The binder, a nanobody, covers a patch on the single-stranded DNA-binding protein from Erysipelotrichaceae where strands, a short helix and neighboring loops meet. All structures and outcomes here are computed, and none has been tested experimentally.

Target sequence: MINYMMLEGRLINDPQPIKLEKNLKLQFQLEFNYFGNKTGVINCSVWNEKAKELTYLEKGMKIVAAGSLVPLEWDNKKTGLKSHGHEFRITDARKID

Starting nanobody, numbered sequentially rather than by an antibody scheme: QVQLVESGGGLVQAGGSLRLSCAASGLTSLIGAMGWFRQAPGKEREFVAAINFFGVTNYADSVKGRFTISRDNSKNTQYLQMNSLKPEDTAVYYCAARRGLSVLPGVTYDYWGQGTQVTVSS

Folding the sequences together gives this model.
Amino acid sequence: MINYMMLEGRLINDPQPIKLEKNLKLQFQLEFNYFGNKTGVINCSVWNEKAKELTYLEKGMKIVAAGSLVPLEWDNKKTGLKSHGHEFRITDARKID
Amino acid sequence: QVQLVESGGGLVQAGGSLRLSCAASGLTSLIGAMGWFRQAPGKEREFVAAINFFGVTNYADSVKGRFTISRDNSKNTQYLQMNSLKPEDTAVYYCAARRGLSVLPGVTYDYWGQGTQVTVSS
């Protein structure tokens, strides 16, 4: 079973670092194009050694990133129900010059 | 909103060592990276070293192998250990901090200390 995604996109915010008990996590959002001239935004995460490697990234930079789609759930305070989403867990990325 | 105070400067013989400290106070939870710059008389301020929240470091070529940057997260303090000092290292050393995580030499720093003099005699 395959779970693989590749996107070219631009960071719309500076990466946010998070230290967890045994892990490092880097979070940011990518803006990407679809259907030619439409744009979307996806939440991205990078972990551990790859996160350290990508701390040079800043808002406005363009990258090509590869990884997998990971489901997210959270409690919706307005409805009292679980909300669902996804994040792009990046395992490899490169700045585009 | 963030204040930086350097200490540890002084006069030292060539080949000697000094340890600079920089204590941060105020809204320190937003600091992503901290660094050291230096400025000799008549010269432009130059990058020396930086360290980020994840412990990623960068050094100017002129100090690699001789200087080591570190941080103590519990004290919001960074340190610059300067070994094998040379007269060319004589400068005012400035502590700097920024919100972003990049430790590349050309990035902009948001907060600056007052500077501490380091003088290396031959």

The target's strands contribute Pro17, Lys19, Leu24 and Leu26, its helix Ala51 and Lys52, and its loops Thr55, Tyr56 and Glu58. The nanobody meets them with its CDR2 and CDR3 loops.

## Design 1

What happens when R99K and S102N are made together in CDR3?

Result: Predicted affinity increases, and both swaps carry forward. Like serine, Asn102 packs against the target's Tyr56 and makes a backbone-to-backbone hydrogen bond with Thr55. It adds hydrogen bonds to Glu58 and the Tyr56 backbone, plus packing on Glu58. Position 99 makes no lasting contact with either residue, so Asn102 is the likelier contributor, though neither swap is tested alone.

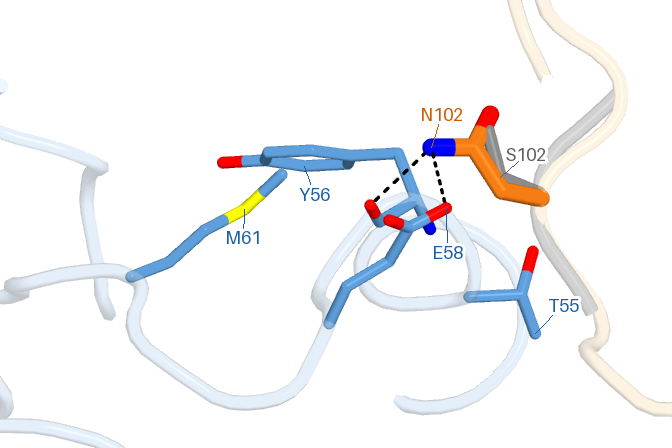
S102N beside Thr55, Tyr56 and Glu58, with the old side chain gray, the new one orange and target residues blue. These views use one predicted model apiece and draw its polar contacts as dashes; the discussion ignores those that don't recur across predictions.

## Design 2

How does F54N in CDR2 fare with N102M in CDR3?

Result: The pair is computed to be strongly unfavorable, leaving no reliable binding arrangement. Phe54 had nestled among the target's Pro17, Leu24, Leu26, Ala51, Lys52 and Thr55. Small, polar asparagine probably suits that largely nonpolar pocket poorly, while methionine lacks Asn102's hydrogen-bonding amide. Either could be responsible.

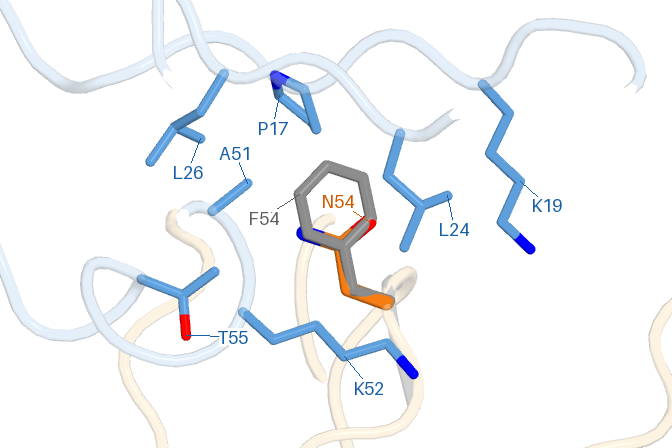
F54N, overlaid on the earlier pose, near Pro17, Leu24 and Leu26.

## Design 3

What does L101P do in CDR3?

Result: Predicted affinity decreases. Proline keeps leucine's contacts with the target's Pro17 and Thr55, and the binder's Phe53 gains one with Ile18. The contacts do not explain the loss, though proline may constrain the loop awkwardly.

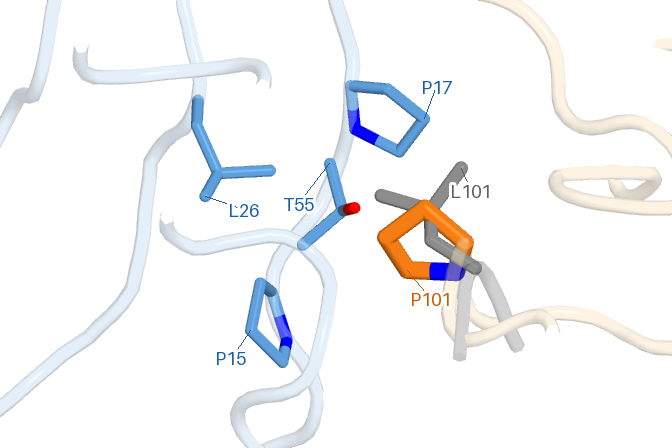
L101P near Pro17 and Thr55.

## Design 4

What follows from V56A in CDR2 together with N102S?

Result: Predicted affinity decreases sharply, and the binder's placement becomes uncertain. Alanine offers less surface than Val56 to the target's Lys52, and serine removes Asn102's amide. The starting design docked with Ser102, which hints that Val56 matters, but the swaps are not separated.

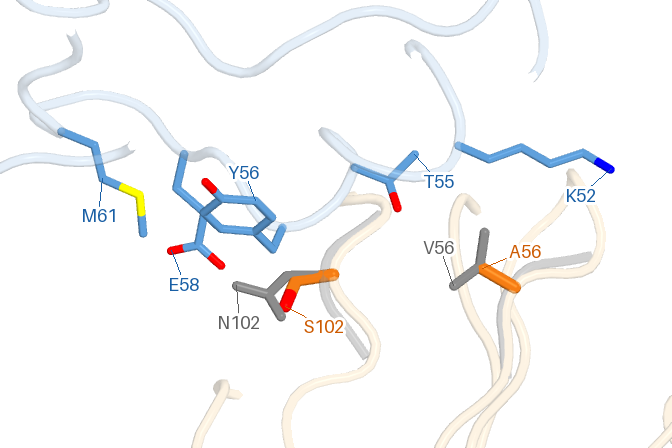
V56A and N102S, overlaid on the earlier pose, near Lys52, Tyr56 and Glu58.

## Design 5

How does V56E alone compare with the best design so far?

Result: This swap is computed to be highly unfavorable, with no dependable docking. Glutamate might seem a natural partner for the target's Lys52. However, lysine also has a long hydrocarbon stem, and valine's nonpolar packing apparently serves better than an opposite charge.

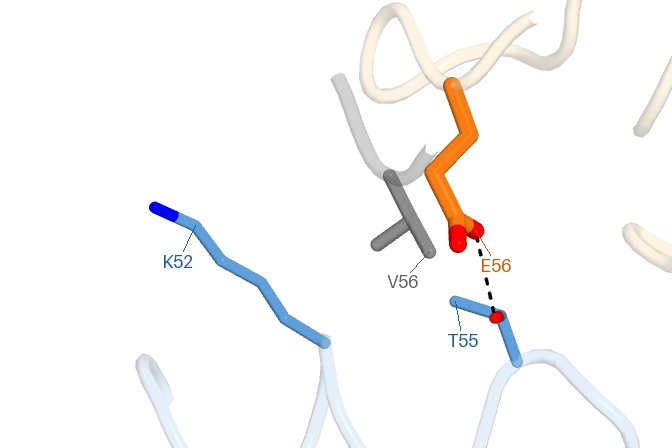
V56E near Lys52 and Thr55.

## Design 6

What is the effect of N102F in CDR3?

Result: A large decrease in predicted affinity follows, and the complex no longer takes a clear shape. Phenylalanine cannot reproduce asparagine's side-chain hydrogen bonds to the target's Tyr56 backbone and Glu58, and its ring may crowd that loop.

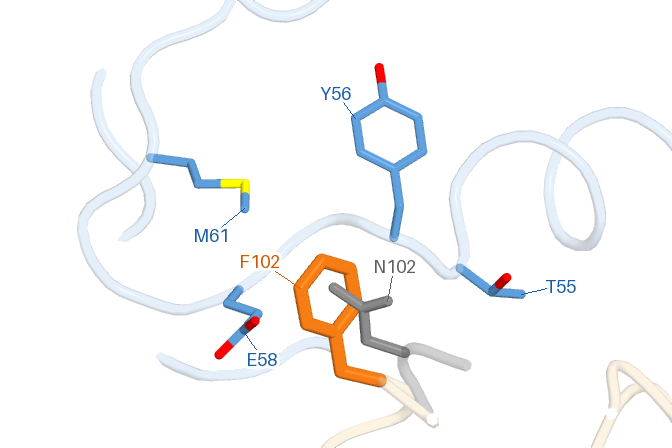
N102F near Thr55, Tyr56 and Glu58.

## Design 7

How does N102D fare at the same position?

Result: It is computed to be strongly unfavorable, and no trustworthy pose emerges. Aspartate matches asparagine's size but replaces a hydrogen-bond donor with a negative charge, which the target's Glu58 would likely repel.

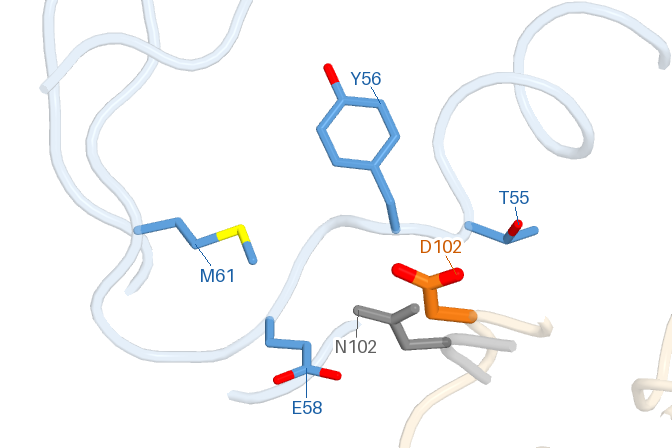
N102D near Thr55, Tyr56 and Glu58.

## Design 8

What does F53M do in CDR2?

Result: Predicted affinity is essentially unchanged, and the swap is not kept. Methionine lies against the target's Pro17 and Lys19 as phenylalanine did. A backbone hydrogen bond to Lys19 disappears, while the binder's Phe54 gains contact with that lysine. An aromatic ring seems optional here.

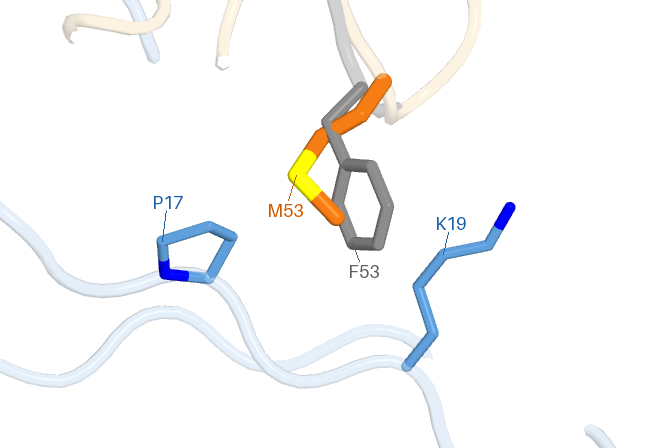
F53M beside Pro17 and Lys19.

## Design 9

What happens when F54W in CDR2 accompanies L101P in CDR3?

Result: Predicted affinity decreases steeply, and the binder cannot be placed reliably. Proline alone cost less, which suggests that tryptophan adds to the damage, perhaps by overfilling the pocket around the target's Leu24 and Leu26.

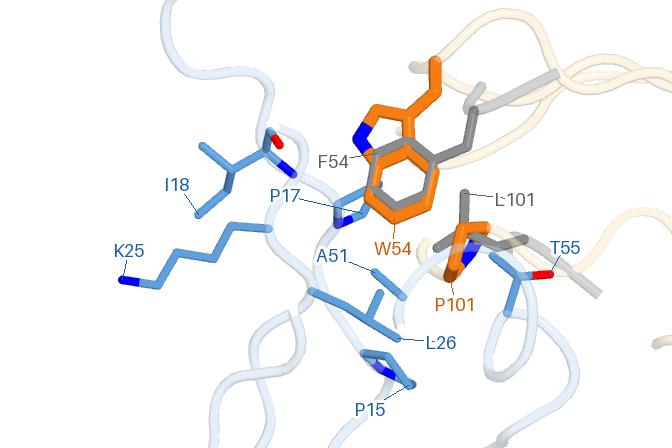
F54W and L101P near Pro17, Leu26 and Thr55.

## Design 10

How does I31N in CDR1 affect the design?

Result: The swap is computed to be favorable and joins the best design so far. Ile31 had no persistent contact with the target, whereas Asn31 rests against its Pro17. That contact may help, although it does not explain why a polar residue is preferred.

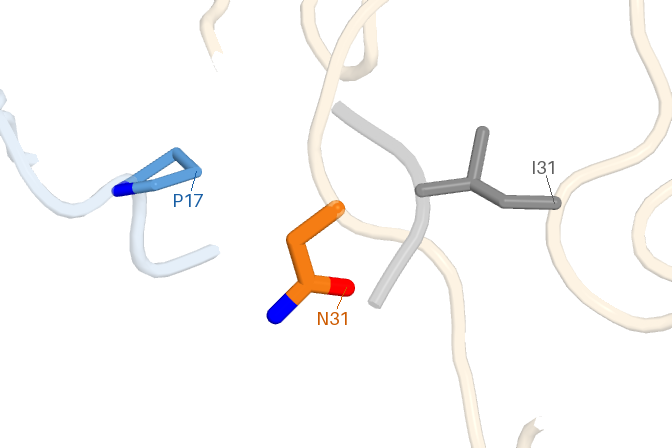
I31N beside Pro17.

## Design 11

What comes of R98D in CDR3?

Result: Predicted affinity decreases greatly, with no convincing bound position. Arg98 had formed a salt bridge with the target's Glu58. Reversing its charge removes that attraction and probably introduces repulsion.

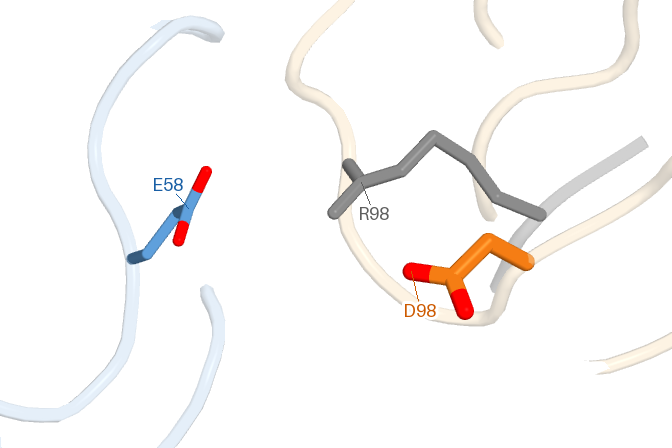
R98D near Glu58.

## Design 12

How do F53Y in CDR2 and L101M in CDR3 fare together?

Result: Predicted affinity holds about level, and neither swap is retained. Tyr53 preserves the packing on the target's Pro17 and Lys19 and the backbone hydrogen bond to Lys19. Met101 covers Pro17 and Thr55 as leucine did. Both positions appear to accept similar side chains.

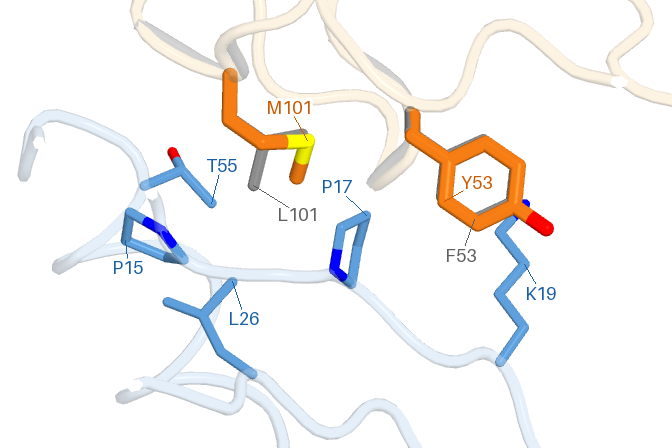
F53Y and L101M near Pro17, Lys19 and Thr55.

## Design 13

What if F53Y is paired with N102F instead?

Result: The combination is computed to be very unfavorable, leaving the docking unresolved. N102F did comparable damage alone, while Tyr53 was tolerated alongside Met101. Replacing the amide beside the target's Tyr56 and Glu58 with a ring is therefore the likely cause.

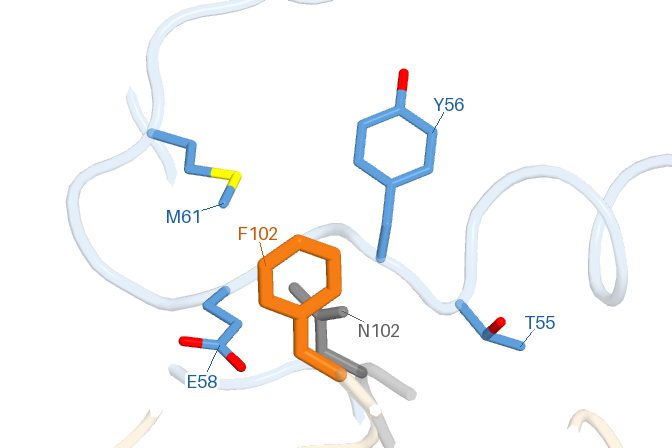
N102F near Thr55, Tyr56 and Glu58.

## Design 14

What does G100R do in CDR3?

Result: Predicted affinity increases, making this the best design so far. Glycine made no sustained contact, but Arg100 reaches the target's Asp14 and Glu58, packing against both and forming a salt bridge with each. These gains apparently outweigh the loss of Asn31's contact with Pro17 and Asn102's hydrogen bond to Glu58.

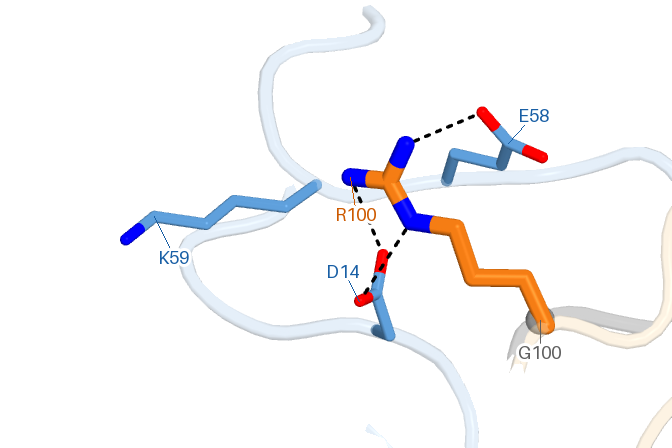
G100R near Asp14, Glu58 and Lys59.

## Design 15

What follows from N52F and F54W, both in CDR2?

Result: Predicted affinity decreases heavily, and no credible complex forms. Phenylalanine cannot make Asn52's side-chain hydrogen bond to the target's Thr55, and tryptophan may again be too bulky for Phe54's pocket. Their separate effects remain unknown.

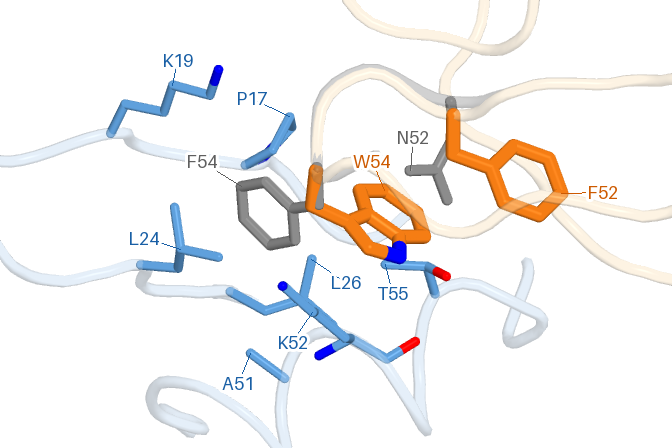
N52F and F54W, overlaid on the earlier pose, near Leu24, Leu26 and Thr55.

## Design 16

How does F54G fare on its own in CDR2?

Result: Its computed effect is strongly unfavorable. Phe54 had filled the target's pocket, by now also touching Lys25, whereas glycine only grazes Leu24 and Lys52. The binder's Phe53 also loses its backbone hydrogen bond to Lys19. The ring evidently acts as an anchor.

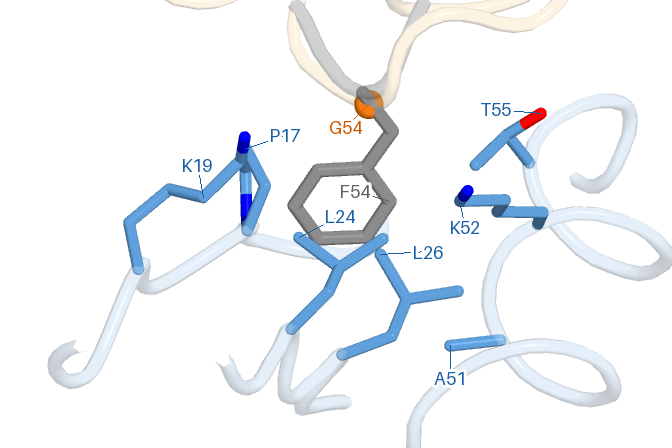
F54G near Pro17, Leu24, Leu26 and Lys52.

## Design 17

What is the effect of R98Q in CDR3?

Result: There is a large decrease in predicted affinity. Neutral glutamine loses the salt bridge to the target's Glu58 and finds no stable partner. Asn102 regains its hydrogen bond to Glu58, but Arg100 loses its salt bridge to Asp14. Together with R98D, this suggests that position 98 needs its positive charge.

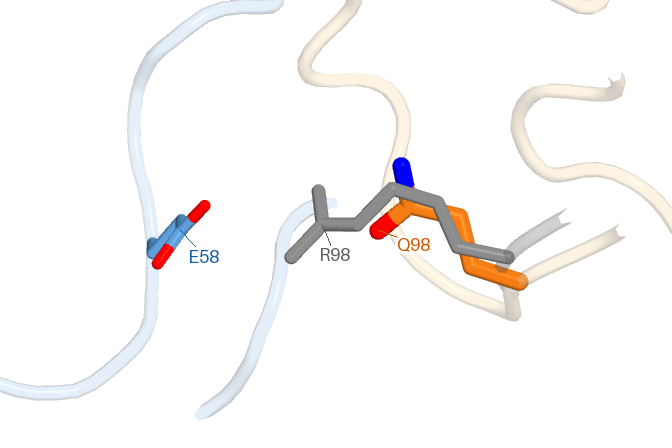
R98Q near Glu58.

## What the target wants

Design 14 is the best overall, carrying I31N, R99K, G100R and S102N. Its predicted affinity is far higher than the starting design's, and its interface is modelled with confidence.

Final sequence: QVQLVESGGGLVQAGGSLRLSCAASGLTSLNGAMGWFRQAPGKEREFVAAINFFGVTNYADSVKGRFTISRDNSKNTQYLQMNSLKPEDTAVYYCAARKRLNVLPGVTYDYWGQGTQVTVSS

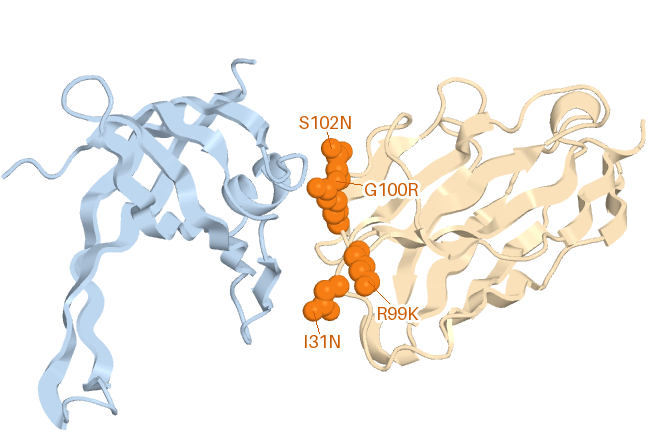
The final complex, with the target pale blue, the binder pale orange and side chains that differ from the start as orange spheres.

The predictions favor a nonpolar anchor paired with positive charge. In CDR2, Phe54 fills the pocket around the target's Pro17, Leu24 and Leu26, while Val56 packs against Lys52 and Asn52 hydrogen-bonds to Thr55. In CDR3, Arg98 and Arg100 engage the target's Glu58, with Arg100 also reaching Asp14. A small, neutral hydrogen-bonding residue, preferably asparagine, suits position 102. Positions 53 and 101 seem to accept other sizable, mostly nonpolar side chains, and asparagine is favored over isoleucine at 31.

The predictions argue against emptying the Phe54 pocket, removing Arg98's charge, placing an acid at 56, 98 or 102, or introducing proline at 101 or phenylalanine at 102. Tryptophan at 54 also looks risky, although it appears only alongside other swaps.